# Shaping a nanobody against a putative Se/S carrier domain

An arginine stands out at this binding site, a positive charge on a strand otherwise rich in acidic side chains. A helix and several loops complete the surface. The target is a putative Se/S carrier protein-like domain-containing protein from Eubacteriales, and the binder is a 121-residue nanobody.

Target sequence: MKSQQQNNVVIVTFYSISSCLMLNNKLKEIGIQSLIIPTPRDLSSSCGNSLATSIKNREALEKVIDEFDYEVDRVEDYCLYESDKLKEIL

Starting nanobody: EVQLLESGGGLVQPGGSLRLSCAASGFSIRFQSMSWVRQAPGKGPEWVSGIRGKRGTTYYADSVKGRFTISRDNSKNTLYLQMNSLRAEDTAVYYCAKYYFDGNKRYIEYRGQGTLVTVSS

Backbone model:
Amino acid sequence: MKSQQQNNVVIVTFYSISSCLMLNNKLKEIGIQSLIIPTPRDLSSSCGNSLATSIKNREALEKVIDEFDYEVDRVEDYCLYESDKLKEIL
Amino acid sequence: EVQLLESGGGLVQPGGSLRLSCAASGFSIRFQSMSWVRQAPGKGPEWVSGIRGKRGTTYYADSVKGRFTISRDNSKNTLYLQMNSLRAEDTAVYYCAKYYFDGNKRYIEYRGQGTLVTVSS
């Protein structure tokens, strides 16, 4: 039986913090809201910081990271509990 | 939305080869974790192989290591499983799967019908 799942965000992990900051700035430049968060423990990554954006932005995000190498490691669908900061990007 | 369509299964003799395909849509396969999972008749699901991240790091179950190769073609948004040296025990319905996470554990999401591989003399 398939369960209903809520994937509120897409999380991008990186090999370096500078790449995370660069992508965050690029997304803001083009009007896509995003949030830098501590990397969730279930997403093993080299960098302790990750970028979250609404799942509705997946296509735009993928185009941005396809056009320039932000040293992205993973892009994963993720269900986050709401927080005041998360509301800013929903 | 997210859709996965498996193909390439069939009947093959022991020692033979097959290449399975999984056409993905609704997301880019080049960045997200994907896997192949199989289910033999009367058994639960068995993870077979996975590919992770932009670098495409690959992982295999011990039972298929050295015989199966997972790969992807980013231009076609398609995941592959090359299966060589097939054995009767490889008989199963094969599914490709996308992961999702909730901060606690990872889950495997099956969206396609699977493709049947039968290895028989």
């Amino acid at each position: 039986m398939k369960s209903q799942q809520q994937n509120n965000v897409v999380i991008v992990t990186f090999y370096s913090i500078s790449s995370c900051l660069m992508l965050n700035n690029k997304l803001k430049e083009i009007g896509i809201q995003s949030l830098i968060i501590p990397t969730p423990r279930d997403l093993s990554s080299s960098c302790g910081n990750s970028l979250a954006t609404s799942i509705k932005n997946r296509e735009a995000l993928e185009k941005v990271i396809d056009e320039f190498d932000y040293e992205v490691d993973r892009v994963e669908d993720y269900c986050l509990y709401e927080s005041d900061k998360l509301k800013e990007i929903l | 939305e997210v859709q996965l369509l498996e193909s390439g299964g069939g009947l093959v003799q022991p020692g033979g080869s097959l290449r399975l395909s999984c056409a993905a849509s609704g997301f880019s396969i080049r960045f997200q974790s994907m896997s192949w999972v199989r289910q033999a008749p009367g058994k639960g699901p068995e993870w077979v192989s996975g590919i992770r991240g932009k670098r495409g790091t690959t992982y295999y179950a011990d039972s298929v290591k050295g015989r199966f190769t997972i790969s992807r073609d980013n231009s076609k948004n398609t995941l592959y499983l090359q299966m060589n040296s097939l054995r009767a025990e490889d008989t199963a319905v094969y599914y490709c799967a996308k992961y999702y996470f909730d901060g606690n554990k990872r889950y495997i999401e099956y969206r396609g019908q699977g493709t049947l591989v039968t290895v028989s003399s």

All structures and outcomes here are computed rather than measured, so real binding may differ. Numbering runs sequentially along each chain and follows no antibody scheme. Each variant is built on the incumbent, the best design so far.

## 1. K98E

Problem: Is the K98E variant predicted to bind more tightly than the starting design?

Solution: No; predicted binding is weaker. In CDR3, the binder's Lys98 forms a salt bridge with target Asp77, despite lying near target Arg58. Glutamate leaves the nanobody without a reliable placement, suggesting that pairing with the acid matters more than avoiding the arginine.

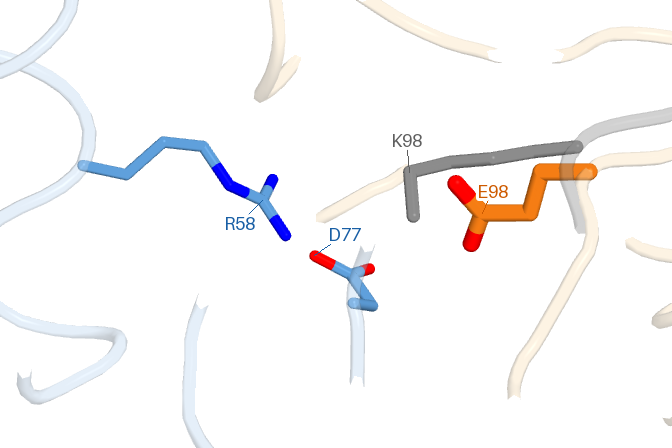
K98E beside target Arg58 and Asp77, with the old side chain gray, the new one orange and target residues blue. Only one of the repeated predictions is pictured each time, with dashes for its possible hydrogen bonds; the discussion ignores those that don't recur across predictions.

## 2. R52K and G103L

Problem: Is modelled binding better after R52K and G103L, or not?

Solution: It is modelled as worse. The binder's Arg52, in CDR2, rests against target Arg74, while the backbone of its CDR3 Gly103 hydrogen-bonds to target Asp42. The variant yields no dependable complex, and this comparison cannot separate the substitutions.

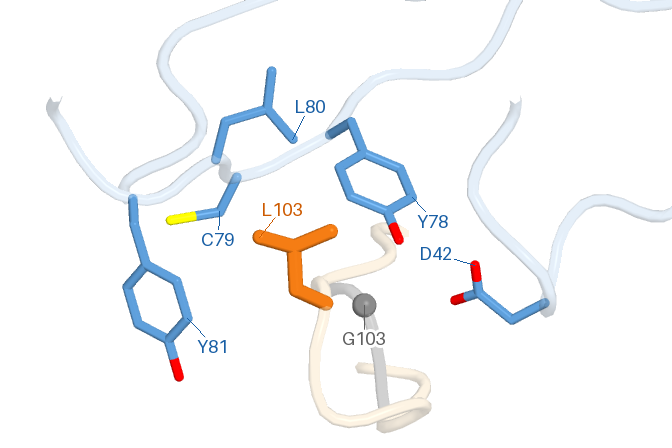
G103L with target Asp42, Tyr78, Cys79, Leu80 and Tyr81.

## 3. R55F and Y100E

Problem: What's the binding verdict on R55F with Y100E?

Solution: Unfavorable: much weaker predicted binding. The binder's Arg55 (CDR2) lies against target Tyr15 and hydrogen-bonds to it, and its Tyr100 (CDR3) touches target Gln5. Phenylalanine cannot supply that bond, and glutamate adds charge near an acidic surface. Either could matter, but the new arrangement is uncertain.

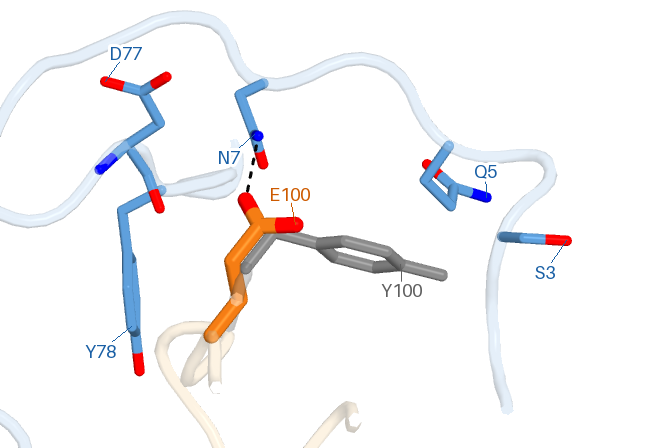
Y100E with target Ser3, Gln5, Asn7, Asp77 and Tyr78.

## 4. S28K

Problem: If we make S28K, do we lose affinity?

Solution: No, predicted affinity is roughly kept. In CDR1, lysine preserves serine's backbone hydrogen bond to target Glu62, lies along target Glu62 and Asp66, and forms a salt bridge with the latter. Binder Phe31 also reaches target Val72. The added contacts bring no clear benefit, so serine stays.

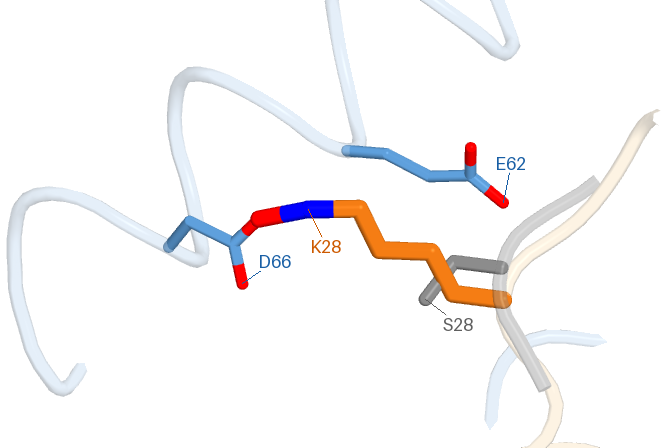
S28K with target Glu62 and Asp66.

## 5. F101R

Problem: Does F101R compromise binding relative to the incumbent?

Solution: Yes, severely, according to the prediction. In CDR3, Phe101 nestles among target Asp42, Leu43, Glu76 and Tyr78, while its backbone pairs with that of target Asp77 and Cys79. Arginine gives no trustworthy fit. Despite the nearby acids, this spot seems to prefer a nonpolar ring.

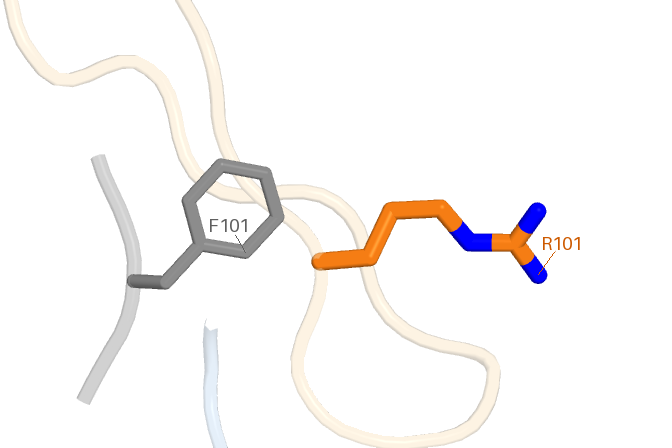
F101R, with the old binder laid onto the new pose and no target residue close enough to draw.

## 6. R52K

Problem: Does the variant with R52K alone bind more tightly than the incumbent?

Solution: No; computed binding is weaker, and its geometry is unresolved. Lysine keeps the charge of binder Arg52 but lacks the flat guanidinium group. Such groups can stack despite their like charges, which may explain arginine's value beside target Arg74.

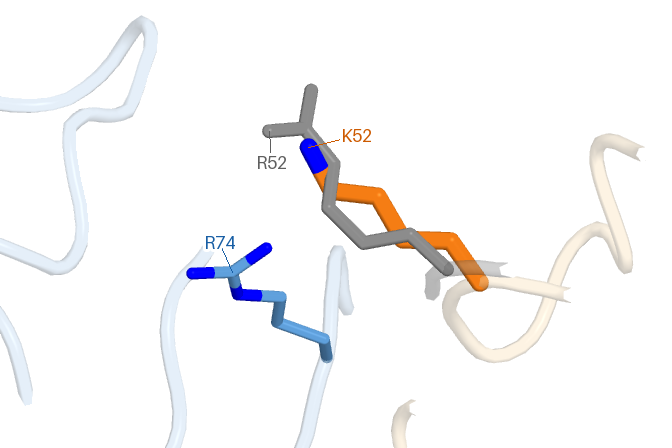
R52K with target Arg74.

## 7. R52D

Problem: Is binding better after R52D, or not?

Solution: It is predicted to be worse. Aspartate could in principle attract target Arg74, yet no convincing complex forms. Since lysine also falls short, the reach and shape of binder Arg52 probably count for more than its charge.

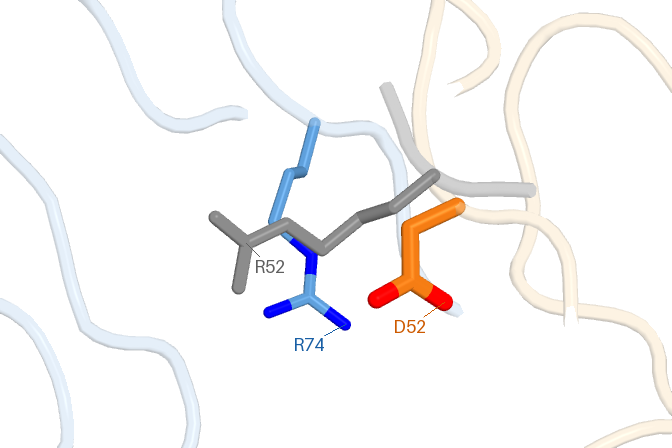
R52D with target Arg74.

## 8. S28R and K98Y

Problem: What's the binding verdict on S28R with K98Y?

Solution: Unfavorable: far weaker modelled binding, with no settled orientation. Binder Ser28 bonds to target Glu62 through its backbone, and that position tolerates lysine. Suspicion therefore falls on K98Y, which removes the charge that pairs with target Asp77, although neither substitution is tested alone.

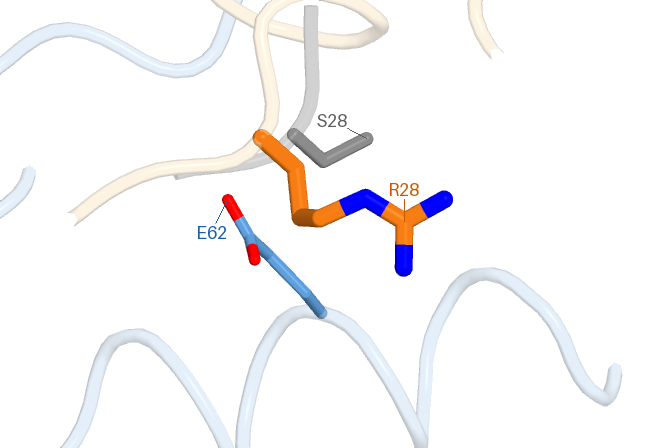
S28R with target Glu62.

## 9. S33K and D102K

Problem: If we make S33K and D102K, do we lose affinity?

Solution: Yes, expected affinity falls sharply. The binder's Ser33 (CDR1) hydrogen-bonds to target Arg74 and Glu76, while its Asp102 (CDR3) sits near the like-charged target Asp42. The variant cannot be placed reliably. Crowding at position 33 may outweigh any charge relief at 102, and the starting design remains the incumbent.

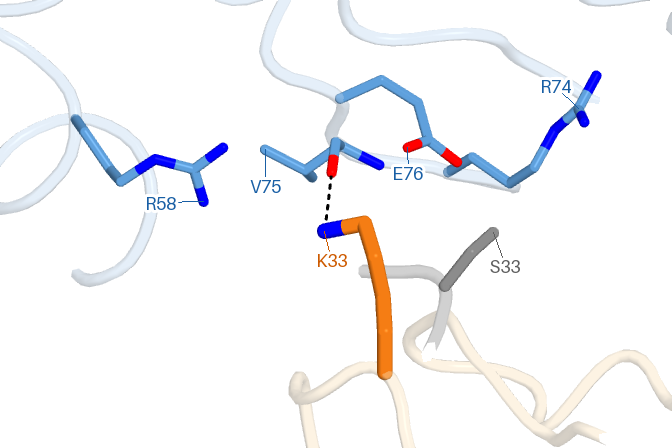
S33K with target Arg58, Arg74, Val75 and Glu76.

## 10. K54V and Y107I

Problem: Do K54V and Y107I compromise binding relative to the incumbent?

Solution: No, they are a predicted improvement, and both carry forward. At CDR2 position 54, valine trades lysine's salt bridge with target Asp69 for nonpolar contact with target Val72, keeping the backbone bond to target Asp73. CDR3 position 107 has no lasting target contact before or after. The valine is a plausible cause, but neither substitution is isolated.

Elsewhere, binder Glu109 now approaches target Asp77, binder Phe27 leaves target Arg58, and binder Ser28 and Phe31 lose their backbone bonds to target Glu62 and Val75, respectively.

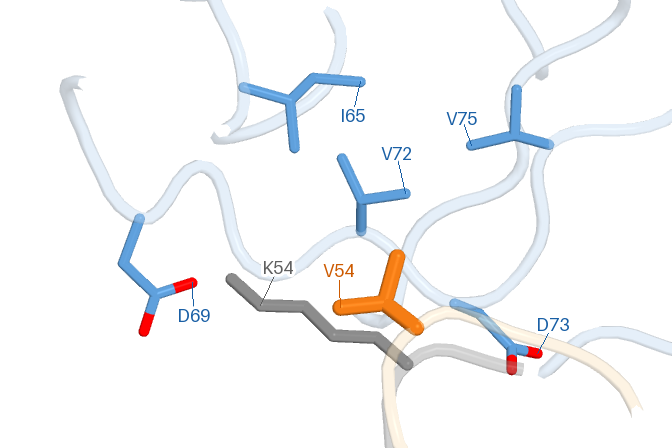
K54V with target Ile65, Asp69, Val72, Asp73 and Val75.

## 11. E109S

Problem: Does the E109S variant bind more tightly than the new incumbent?

Solution: Yes, it is predicted to, and it becomes the incumbent. Serine makes no persistent target contact from this CDR3 position, so the likely benefit is removing glutamate's repulsion with target Asp77. The binder also gains backbone hydrogen bonds from Ser28, Phe31 and Ser33 to target Glu62, Val75 and Glu76, respectively.

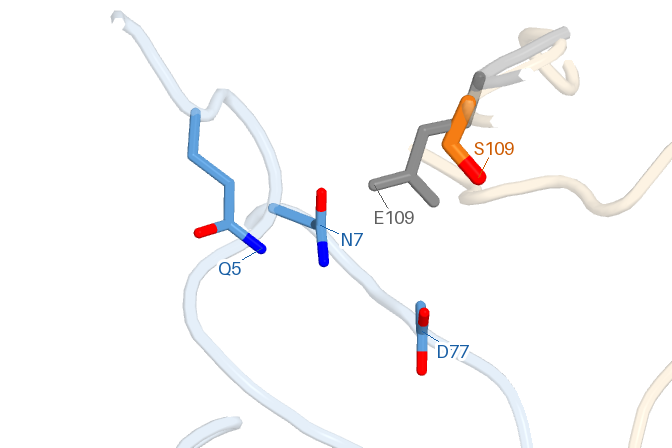
E109S with target Gln5, Asn7 and Asp77.

## 12. G53H and G103E

Problem: Is binding better after G53H and G103E, or not?

Solution: It is computed to be far worse. In CDR2, Gly53 only grazes target Asp73 and Arg74; histidine hydrogen-bonds to the former and leans on the latter. In CDR3, Glu103 exchanges glycine's backbone bonds to target Asp42 and Tyr78 for contacts with target Cys79, Leu80 and Tyr81.

Although binder Gln32 and Val54 also gain contacts, binder Phe31 and Ser33 lose backbone bonds to the target strand, and binder Arg52 no longer rests on target Arg74. The added bulk may displace more valuable interactions.

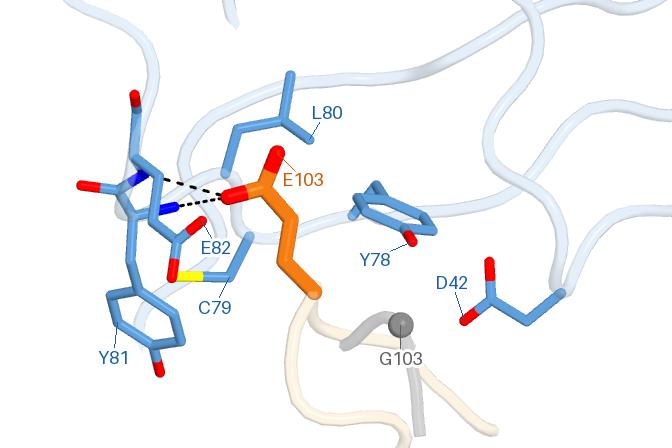
G103E with target Asp42 and Tyr78 through Glu82.

## 13. S33K

Problem: What's the binding verdict on S33K alone?

Solution: Unfavorable: predicted binding is much weaker. The incumbent's Ser33 holds target Glu76 through both side chain and backbone. Lysine offers a complementary charge but produces no credible complex, probably because it is too long for so close an approach.

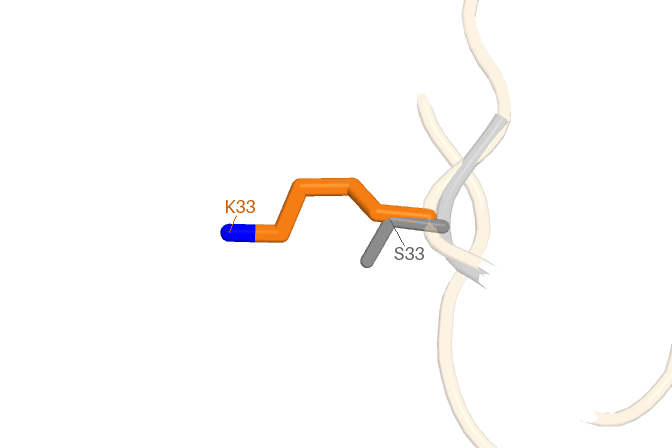
S33K, with the old binder laid onto the new pose and no target residue near enough to show.

## 14. G53E

Problem: If we make G53E, do we lose affinity?

Solution: Yes, modelled affinity falls steeply. Binder Gly53 skims target Asp73 and Arg74, and with glutamate the docking becomes uncertain. Both variants that enlarge this position fare badly, suggesting that the loop needs glycine's small size or backbone freedom.

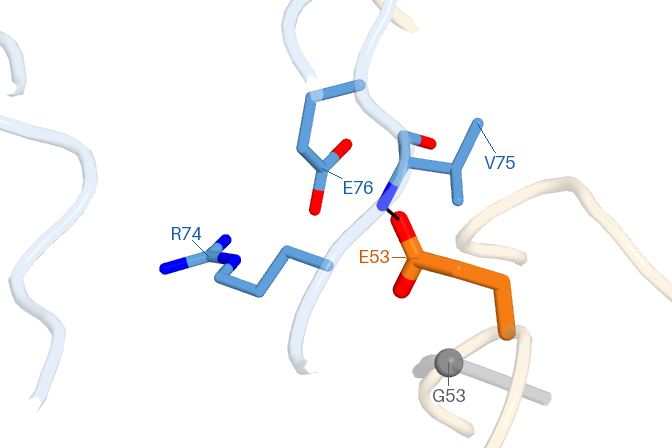
G53E with target Arg74, Val75 and Glu76, the old binder laid onto the new pose.

## 15. Q32Y

Problem: Does Q32Y compromise binding relative to the incumbent?

Solution: No, it improves predicted binding and is kept. In the incumbent's CDR1, Gln32 hydrogen-bonds to target Asp77. Tyrosine instead bonds to target Arg58 and Glu62 and lies against target Glu62, Val75 and Glu76, while binder Ser33 regains its bond to target Arg74. A ring with a polar tip seems well suited to spanning strand and helix.

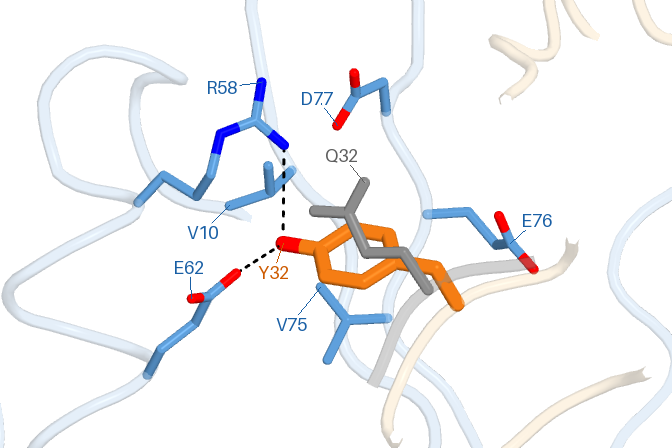
Q32Y with target Val10, Arg58, Glu62, Val75, Glu76 and Asp77.

## 16. F31M and Y32L

Problem: Does the variant with F31M and Y32L bind more tightly than the incumbent?

Solution: No; expected binding is far weaker. In CDR1, Met31 keeps phenylalanine's contacts with target Glu62 and Val75 but loses target Ile65 and Asp66. Binder Leu32 touches only target Glu76, without tyrosine's hydrogen bonds, and binder Ser28 loses its backbone bond to target Glu62. Both substitutions appear to loosen the hold on the helix, in unknown shares.

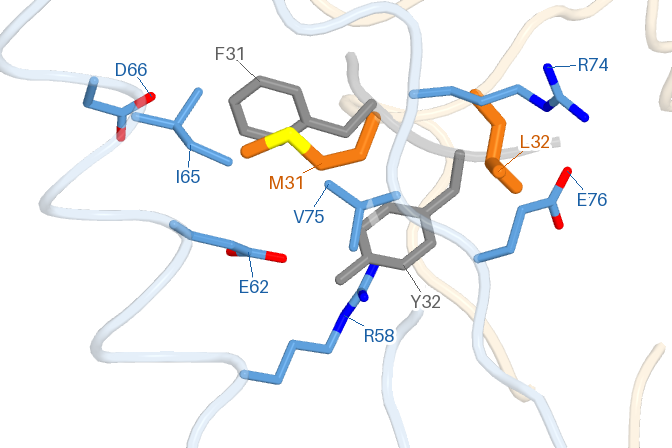
F31M and Y32L with target Arg58, Glu62, Ile65, Asp66, Val75 and Glu76.

## 17. F101M

Problem: Is binding better after F101M, or not?

Solution: It is predicted to be far worse. Methionine merely brushes target Asp42 and Leu43, giving up phenylalanine's contacts with target Glu76 and Tyr78 and its backbone pairing. Binder Ser33 and Tyr100 also lose contacts, and gains at binder Phe27 and Arg52 do not compensate. With arginine disfavored too, the ring's shape seems to matter beyond hydrophobicity alone.

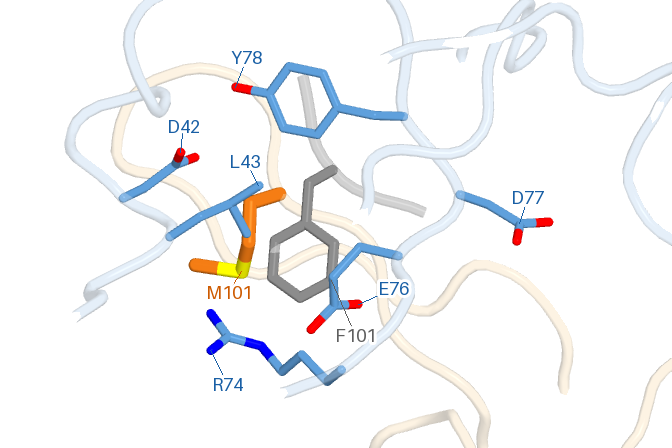
F101M with target Asp42, Leu43, Arg74, Glu76, Asp77 and Tyr78.

## What this target wants

The best design carries Q32Y, K54V, Y107I and E109S. It ranks far above the start, with a confidently predicted interface.

Final nanobody: EVQLLESGGGLVQPGGSLRLSCAASGFSIRFYSMSWVRQAPGKGPEWVSGIRGVRGTTYYADSVKGRFTISRDNSKNTLYLQMNSLRAEDTAVYYCAKYYFDGNKRIISYRGQGTLVTVSS

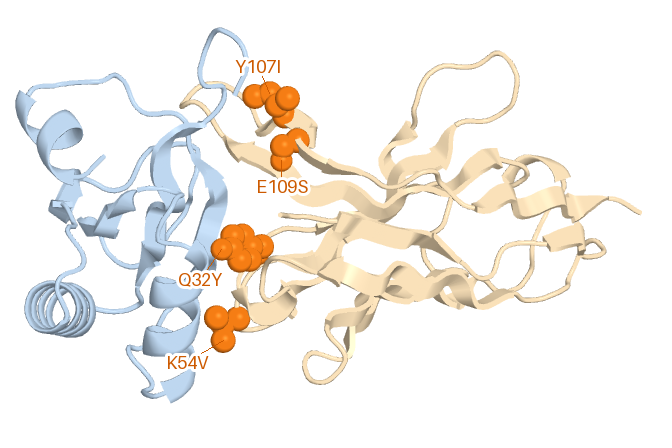
The final complex, with the target pale blue, the binder pale orange and side chains that differ from the start as orange spheres.

The predictions favor aromatic anchors on the binder: Phe31 and Tyr32 between the target's helix and strand, and Phe101 against target Leu43 and Tyr78. They also favor preserving backbone hydrogen bonds along target Asp73 to Cys79, with the binder's small Ser33 and Gly53 where the chains come close.

Around that core, the preferred binder keeps Arg52 against target Arg74 and Lys98 paired with target Asp77, with neutral serine at position 109. Support for its Val54, Arg55, Tyr100, Gly103 and Ile107 is less direct, coming from paired substitutions. The predictions argue against replacing the anchoring rings, enlarging the residues closest to the strand, placing acids near target Asp77, or choosing a side chain for opposite charge alone.